# Minibinder mutations against a Hymenobacter LRR protein

The target is a disease resistance R13L4/SHOC-2-like LRR domain-containing protein from Hymenobacter.

Target sequence: MSFQDPYFHYQRWLPFRHWFGPKQWTSLPQALKYAGRVRKLALALTDDLAPHAADFARLTRLRYLDLQGWSGPPLTGQPSFALPDTMGNLTELRELLMLNLALSEVPPWLPNLTQLCYLMIRGTDITELPTDFGRLQRLELLRIENCVFPLRTLPSSFRELTTLRRLSFADTYVRHLPIDHLPPGLTHLQLSWSSQLAGVDFDALHQRFPRLQLQINGVK

Starting binder, the first template: MTEEDRKKDREYYERKSKKLRKELREEFEKRFKPYEDRFDPEVIRRFIDETVDRIMEAAEKRFEEKER

A model of the two together, with the target as the first chain:
Amino acid sequence: MSFQDPYFHYQRWLPFRHWFGPKQWTSLPQALKYAGRVRKLALALTDDLAPHAADFARLTRLRYLDLQGWSGPPLTGQPSFALPDTMGNLTELRELLMLNLALSEVPPWLPNLTQLCYLMIRGTDITELPTDFGRLQRLELLRIENCVFPLRTLPSSFRELTTLRRLSFADTYVRHLPIDHLPPGLTHLQLSWSSQLAGVDFDALHQRFPRLQLQINGVK
Amino acid sequence: MTEEDRKKDREYYERKSKKLRKELREEFEKRFKPYEDRFDPEVIRRFIDETVDRIMEAAEKRFEEKER
């Protein structure tokens, strides 16, 4: 609830389109019959997407992509999901959700998706973010939640995310949260109560962001 | 990386891995639900246990590599 952000409702910021908003497709073969007109795709994944690399290259107008895994690796042989490089060509993408995927790294093509406004990475095996993450110049909401491994730190390019307002690390341990790397326009920060909060300099946080709405979830 | 940092990382991972193991078992149980009358329940249970163990063993190896 606390991070059900109004920016997540793209179809509602266009009132005329609210009544006739784009169809959300849940079948890749069916979506491909209408490739150039597909705006929203939500897939439940049990296997790797590498065999579908060419298919994603055809979805050039995609604006919303939700990839829901099953928390484990692909059923067919690979130790982690591979998200094909052609997904970096989805340059109109505004919302990307990668949930419950055994994903060992943030895909290196992800910072190329410069139209992204909303990014959620939840339930994955990542330990760091790409050093050029600051290229996401339209990003307004970032949720990196329920990670299996501790997140080591934030890249210095995070301070370049001038549009980012809401940042969540719910159920995620961030070993080093460098306050001077945080985006200058940040208004909401979510962390989790745990022994892992020792890496957070709360005095520096308050000094830099005196009006920040800080939420700390969980039990002490 | 200090020894205290390793202890905190290990405590965090142990909590998350327990949650992950539960989620994996639940997902496999859902996948086999439509087939419960076609297979010996003990065979299904053993397959699930062994598969979850293999996945968790791989995750533990990745965690240990990151501790180094």

All structures and binding outcomes here are model predictions, not measurements.

## M1Y/K8M

Binder M1 rests against target R175, while K8, in the first helix, only grazes target Y173 and S195. With M1Y/K8M, computed binding is essentially unchanged, and the template stays. Y1 still lies on R175, and M8 packs against target S195 and Q196, a gain that apparently matters little.

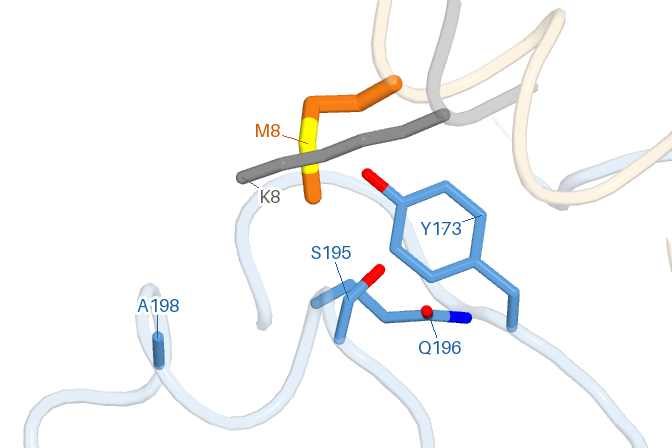
K8M near target Y173, S195 and Q196, with the old side chain in gray, the new one in orange and target residues in blue. Only one of the repeated predictions is pictured each time, with dashes for its possible hydrogen bonds; only those that persist from model to model count as bonds in the text.

## Y12I/K19E

In the first helix, Y12 hydrogen-bonds to the backbone of target C147 and D171 and packs against target F149, P150 and Y173. K19 hydrogen-bonds to target N146. Computed binding goes down for Y12I/K19E, which is dropped. The mutant has no reliable placement. Isoleucine lacks tyrosine's ring and hydroxyl, a plausible cause, although the charge reversal at binder position 19 may contribute.

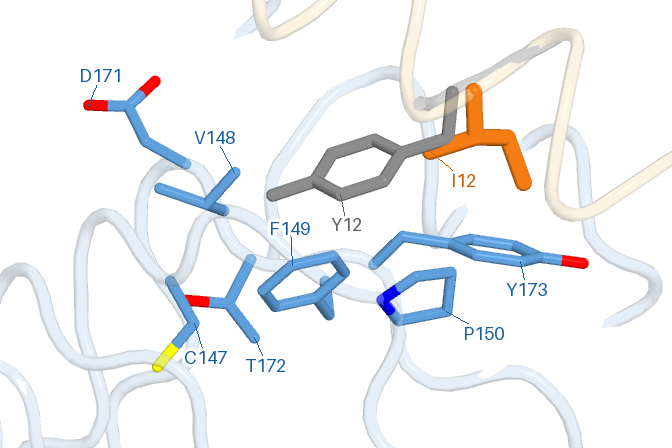
Y12I beside target C147, F149, P150, D171 and Y173.

## E67F

E67, in the loop after the binder's second helix, makes no lasting contact with the target. E67F sends computed binding up and becomes the template. The new ring packs against target T127, F149, P150 and R152, while binder K66 gives up its contact with F149. Phenylalanine probably covers nonpolar surface that a charged glutamate leaves unused.

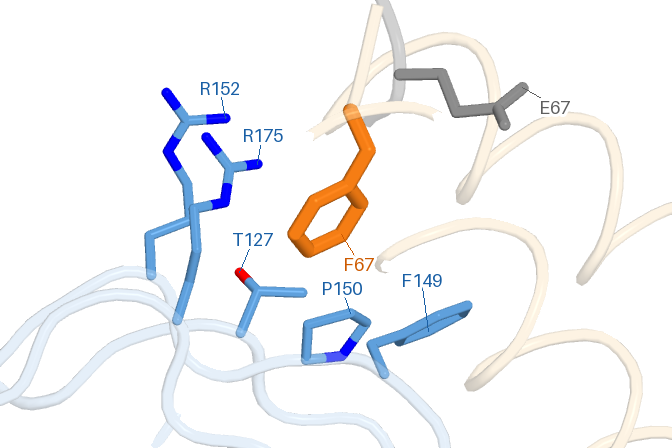
E67F with target T127, F149, P150 and R152.

## R15V/V43A

Neither R15 in the first helix nor V43 in the second touches the target consistently. Computed binding goes up with R15V/V43A, and both mutations are carried forward. V15 packs against target W193, as binder Y12 now does too, whereas A43 makes no steady contact. A compact nonpolar side chain likely suits the tryptophan ring, but neither mutation is tested alone, so the credit cannot be assigned.

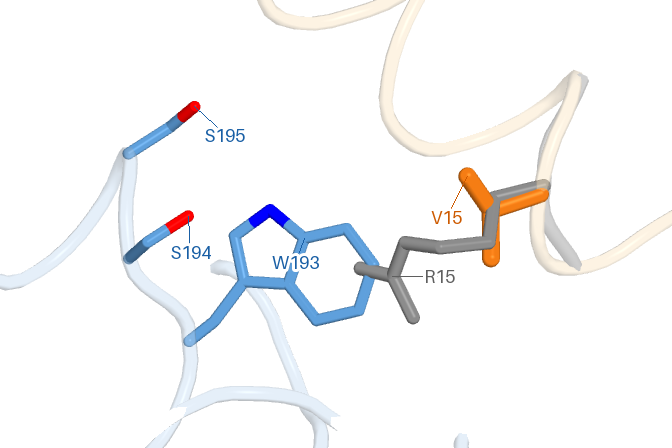
R15V next to target W193, S194 and S195.

## F28Y

F28, in the first helix, lies against target W70. Adding a hydroxyl through F28Y brings computed binding down, and the template is kept. Y28 still packs on W70, but the distant binder F67 loses contact with target R152. The hydroxyl may be awkward to accommodate, though the local contacts do not explain the decline.

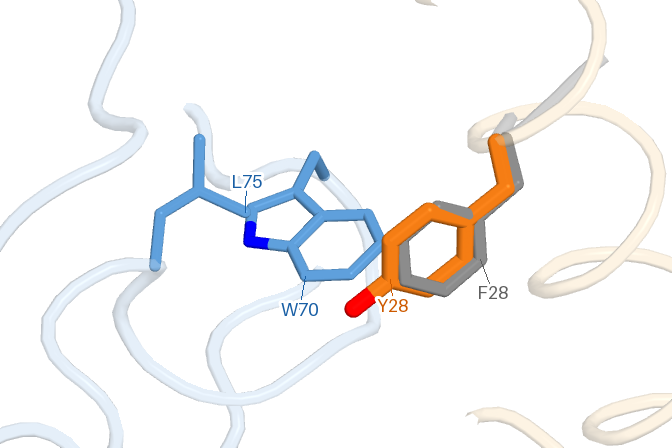
F28Y alongside target W70 and L75.

## K16Y/R31K

Binder K16 hydrogen-bonds to target N146 and the backbone of target D171, and leans on target V148. R31, later in the same helix, only brushes target T46 and L75. For K16Y/R31K, computed binding goes down sharply, so the pair is discarded. The model cannot settle on a pose. A rigid tyrosine may be unable to reproduce lysine's hydrogen bonds, but R31K could also be responsible.

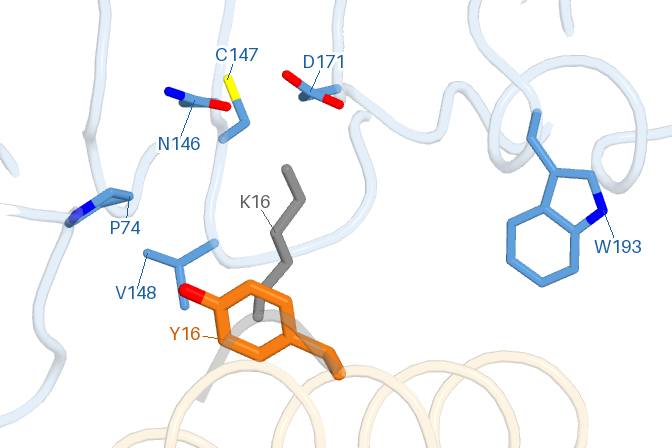
K16Y among target N146, V148, D171 and W193.

## D9E/E27D

Both positions lie in the first helix: D9 forms a salt bridge with target R175 and touches target P150, and E27 packs against target W70. D9E/E27D drives computed binding far down and is not kept. No dependable complex emerges. Since both charges are preserved, side-chain length may matter at one or both sites, with glutamate overshooting R175 or aspartate falling short of W70.

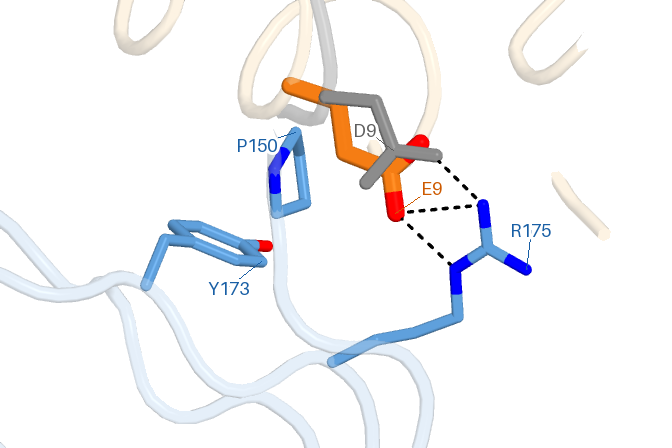
D9E near target P150, Y173 and R175.

## Y13M/R62W

Y13, in the first helix, packs against target V148 and F149. R62, in the second, also lies on F149 and forms a salt bridge with target D125. Computed binding goes down steeply with Y13M/R62W, and the template stands. The mutant's position on the target is uncertain. Losing the aromatic ring, trading the salt bridge for a bulky tryptophan, or both could account for this.

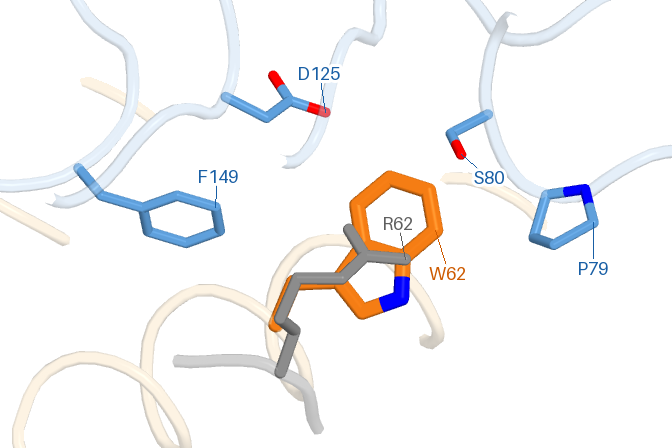
R62W near target D125 and F149, with the mutant laid onto the template's pose.

## L20M/F67V

L20, in the first helix, contacts target S71 and V148, and binder F67 covers target T127, F149, P150 and R152. The L20M/F67V mutant is rejected, as computed binding goes down by a wide margin. It yields no trustworthy pose. Valine is probably too small to replace the ring, although the more flexible methionine may share the blame.

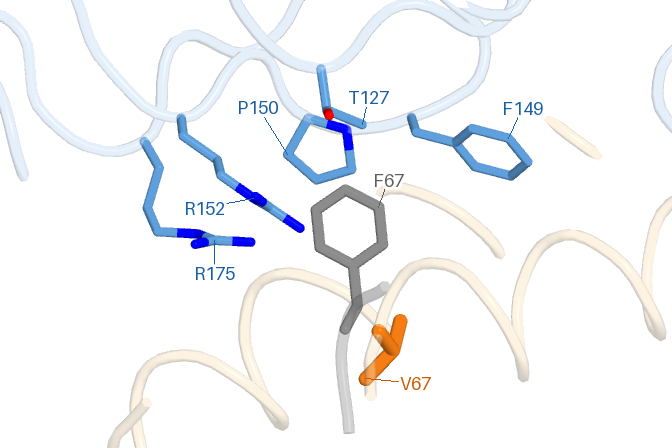
F67V with target T127, F149, P150 and R152.

## D5R/R31Y

Early in the first helix, D5 touches target R175 and hydrogen-bonds to target H176. Binder R31 is only loosely in contact with target T46 and L75. D5R/R31Y leaves computed binding about level and does not replace the template. R5 still packs on R175, now placing like charges together, while Y31 and binder F28 gain contacts with target G72 and P73. The new packing may offset the repulsion, or neither may matter much.

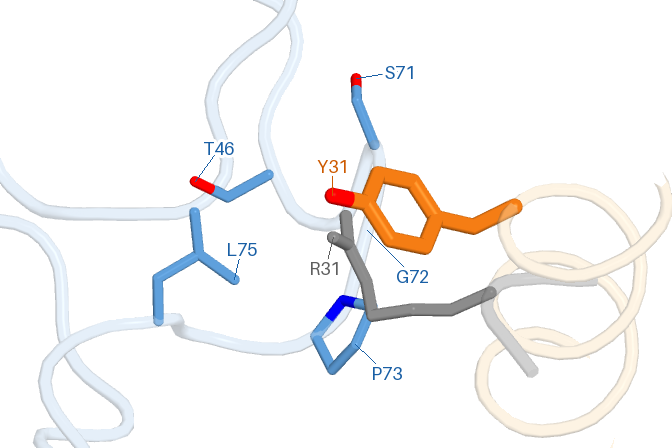
R31Y beside target T46, G72, P73 and L75.

## R31Q

This mutation places a neutral glutamine at binder position 31, where arginine skims target T46 and L75. Computed binding goes down heavily, and R31 is retained. Q31 packs against target W70, binder L20 and L24 leave target S71 for target P74 and P73, respectively, and binder Y13 loses target V148. The first helix appears to shift into a poorer fit. Loss of charge alone is an unlikely explanation, since uncharged tyrosine is tolerated here alongside D5R.

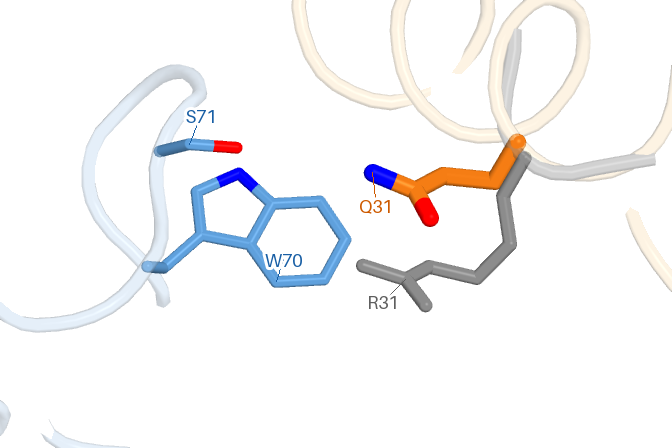
R31Q near target W70 and S71, with the old binder laid onto the new pose.

## I55E

I55, in the second helix, packs against target P73. A large drop in computed binding follows I55E, so the template holds. E55 hydrogen-bonds to the backbone of target G77 instead, and binder Y13 and L20 both lose contact with target V148. The new bond seems a poor trade for close nonpolar packing on the proline and valine.

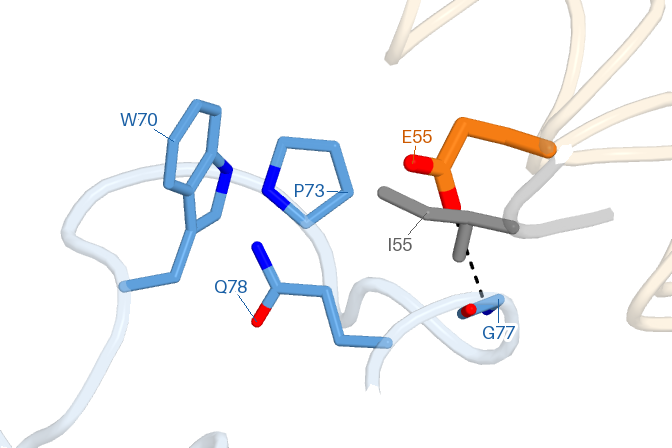
I55E among target W70, P73, G77 and Q78.

## I55W/F67E

This mutant changes binder I55, which sits on target P73, and returns F67, which lies over target T127, F149, P150 and R152, to glutamate. Computed binding goes far down, and neither mutation is adopted. W55 packs against P73 and target W70, but E67 holds no steady contact and binder L20 loses target V148. Undoing E67F likely explains part of the decline, leaving the effect of tryptophan unresolved.

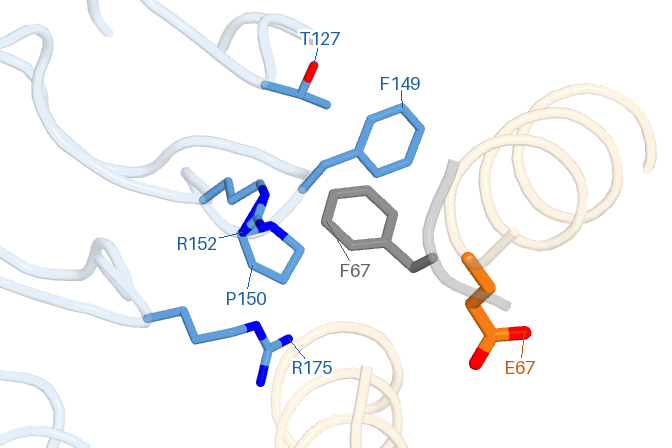
F67E with target T127, F149, P150 and R152.

## E11K/K16R

In the first helix, E11 sits just within reach of target S195, while K16 hydrogen-bonds to target N146 and the D171 backbone and packs on target V148. With E11K/K16R, computed binding goes down strongly, and the template is unchanged. K11 finds no stable partner. R16 keeps N146 and V148 but loses the bond to D171, and binder Y12 and V15 lose target W193. As with K16Y, the site may fit lysine better than a bulkier group, though both mutants carry a second mutation.

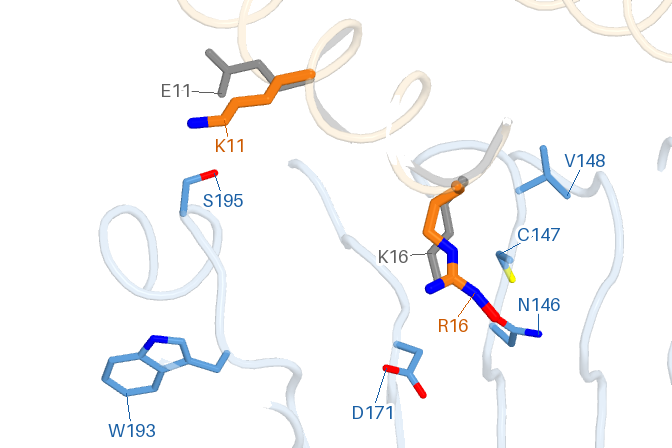
K16R and E11K near target N146, V148, D171, W193 and S195.

## A59K

A59, in the second helix, makes only slight contact with target F149. Computed binding goes up with A59K, which becomes the template. K59 forms a salt bridge with target D125, and binder K66 gains a backbone hydrogen bond to target R152, although binder L20 loses target S71. The long, positive side chain probably helps by reaching an acidic group that alanine cannot.

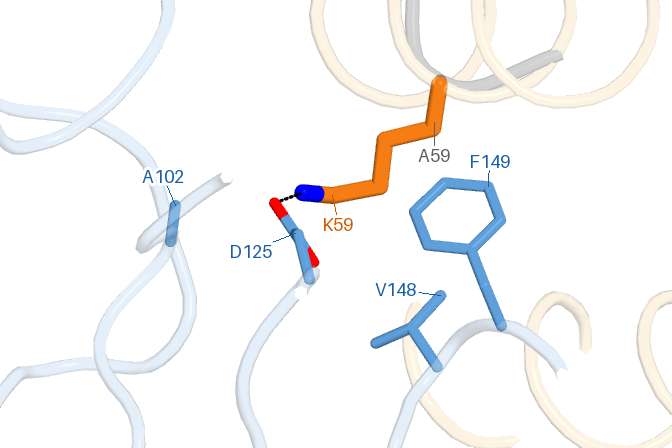
A59K beside target A102, D125, V148 and F149.

## The final design and what the predictions favor

The best design carries R15V/V43A/A59K/E67F. Its computed binding is far above that of the starting binder, and its interface is predicted with confidence.

Final sequence: MTEEDRKKDREYYEVKSKKLRKELREEFEKRFKPYEDRFDPEAIRRFIDETVDRIMEAKEKRFEEKFR

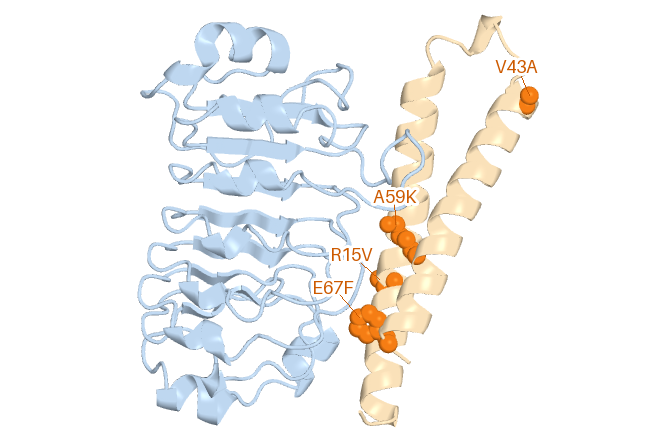
The final complex, with the target in pale blue, the binder in pale orange and side chains that differ from the start as orange spheres.

The predictions favor aromatic and nonpolar cover for the target loop containing V148, F149 and P150, supplied by binder Y12, Y13, L20, F63 and F67. Of these, the benefit of phenylalanine at position 67 is the best supported. Nearby, binder V15 suits target W193, though it arrives together with V43A. Target W70 and P73 form another patch, met by binder L24, E27, F28 and I55, where phenylalanine is preferred to tyrosine at position 28 and isoleucine to glutamate at position 55.

The favored polar contacts pair binder K59 with target D125, binder D9 with target R175, and binder K16 with target N146 and the D171 backbone. The hydroxyl of binder Y12 reaches the target backbone at C147 and D171, and binder R62 does so at S104 and D125. Evidence for D9, Y12, Y13, K16, L20 and R62 comes from double mutants and is therefore tentative.

Computed binding goes up in mutants that give a little-used position a matching partner while preserving these contacts, although added packing at binder positions 8 and 31 brings no net gain. The predictions argue against removing the binder's interface rings, putting an acid at position 55 or glutamine at position 31, and assuming that a substitution is safe because it keeps the same charge.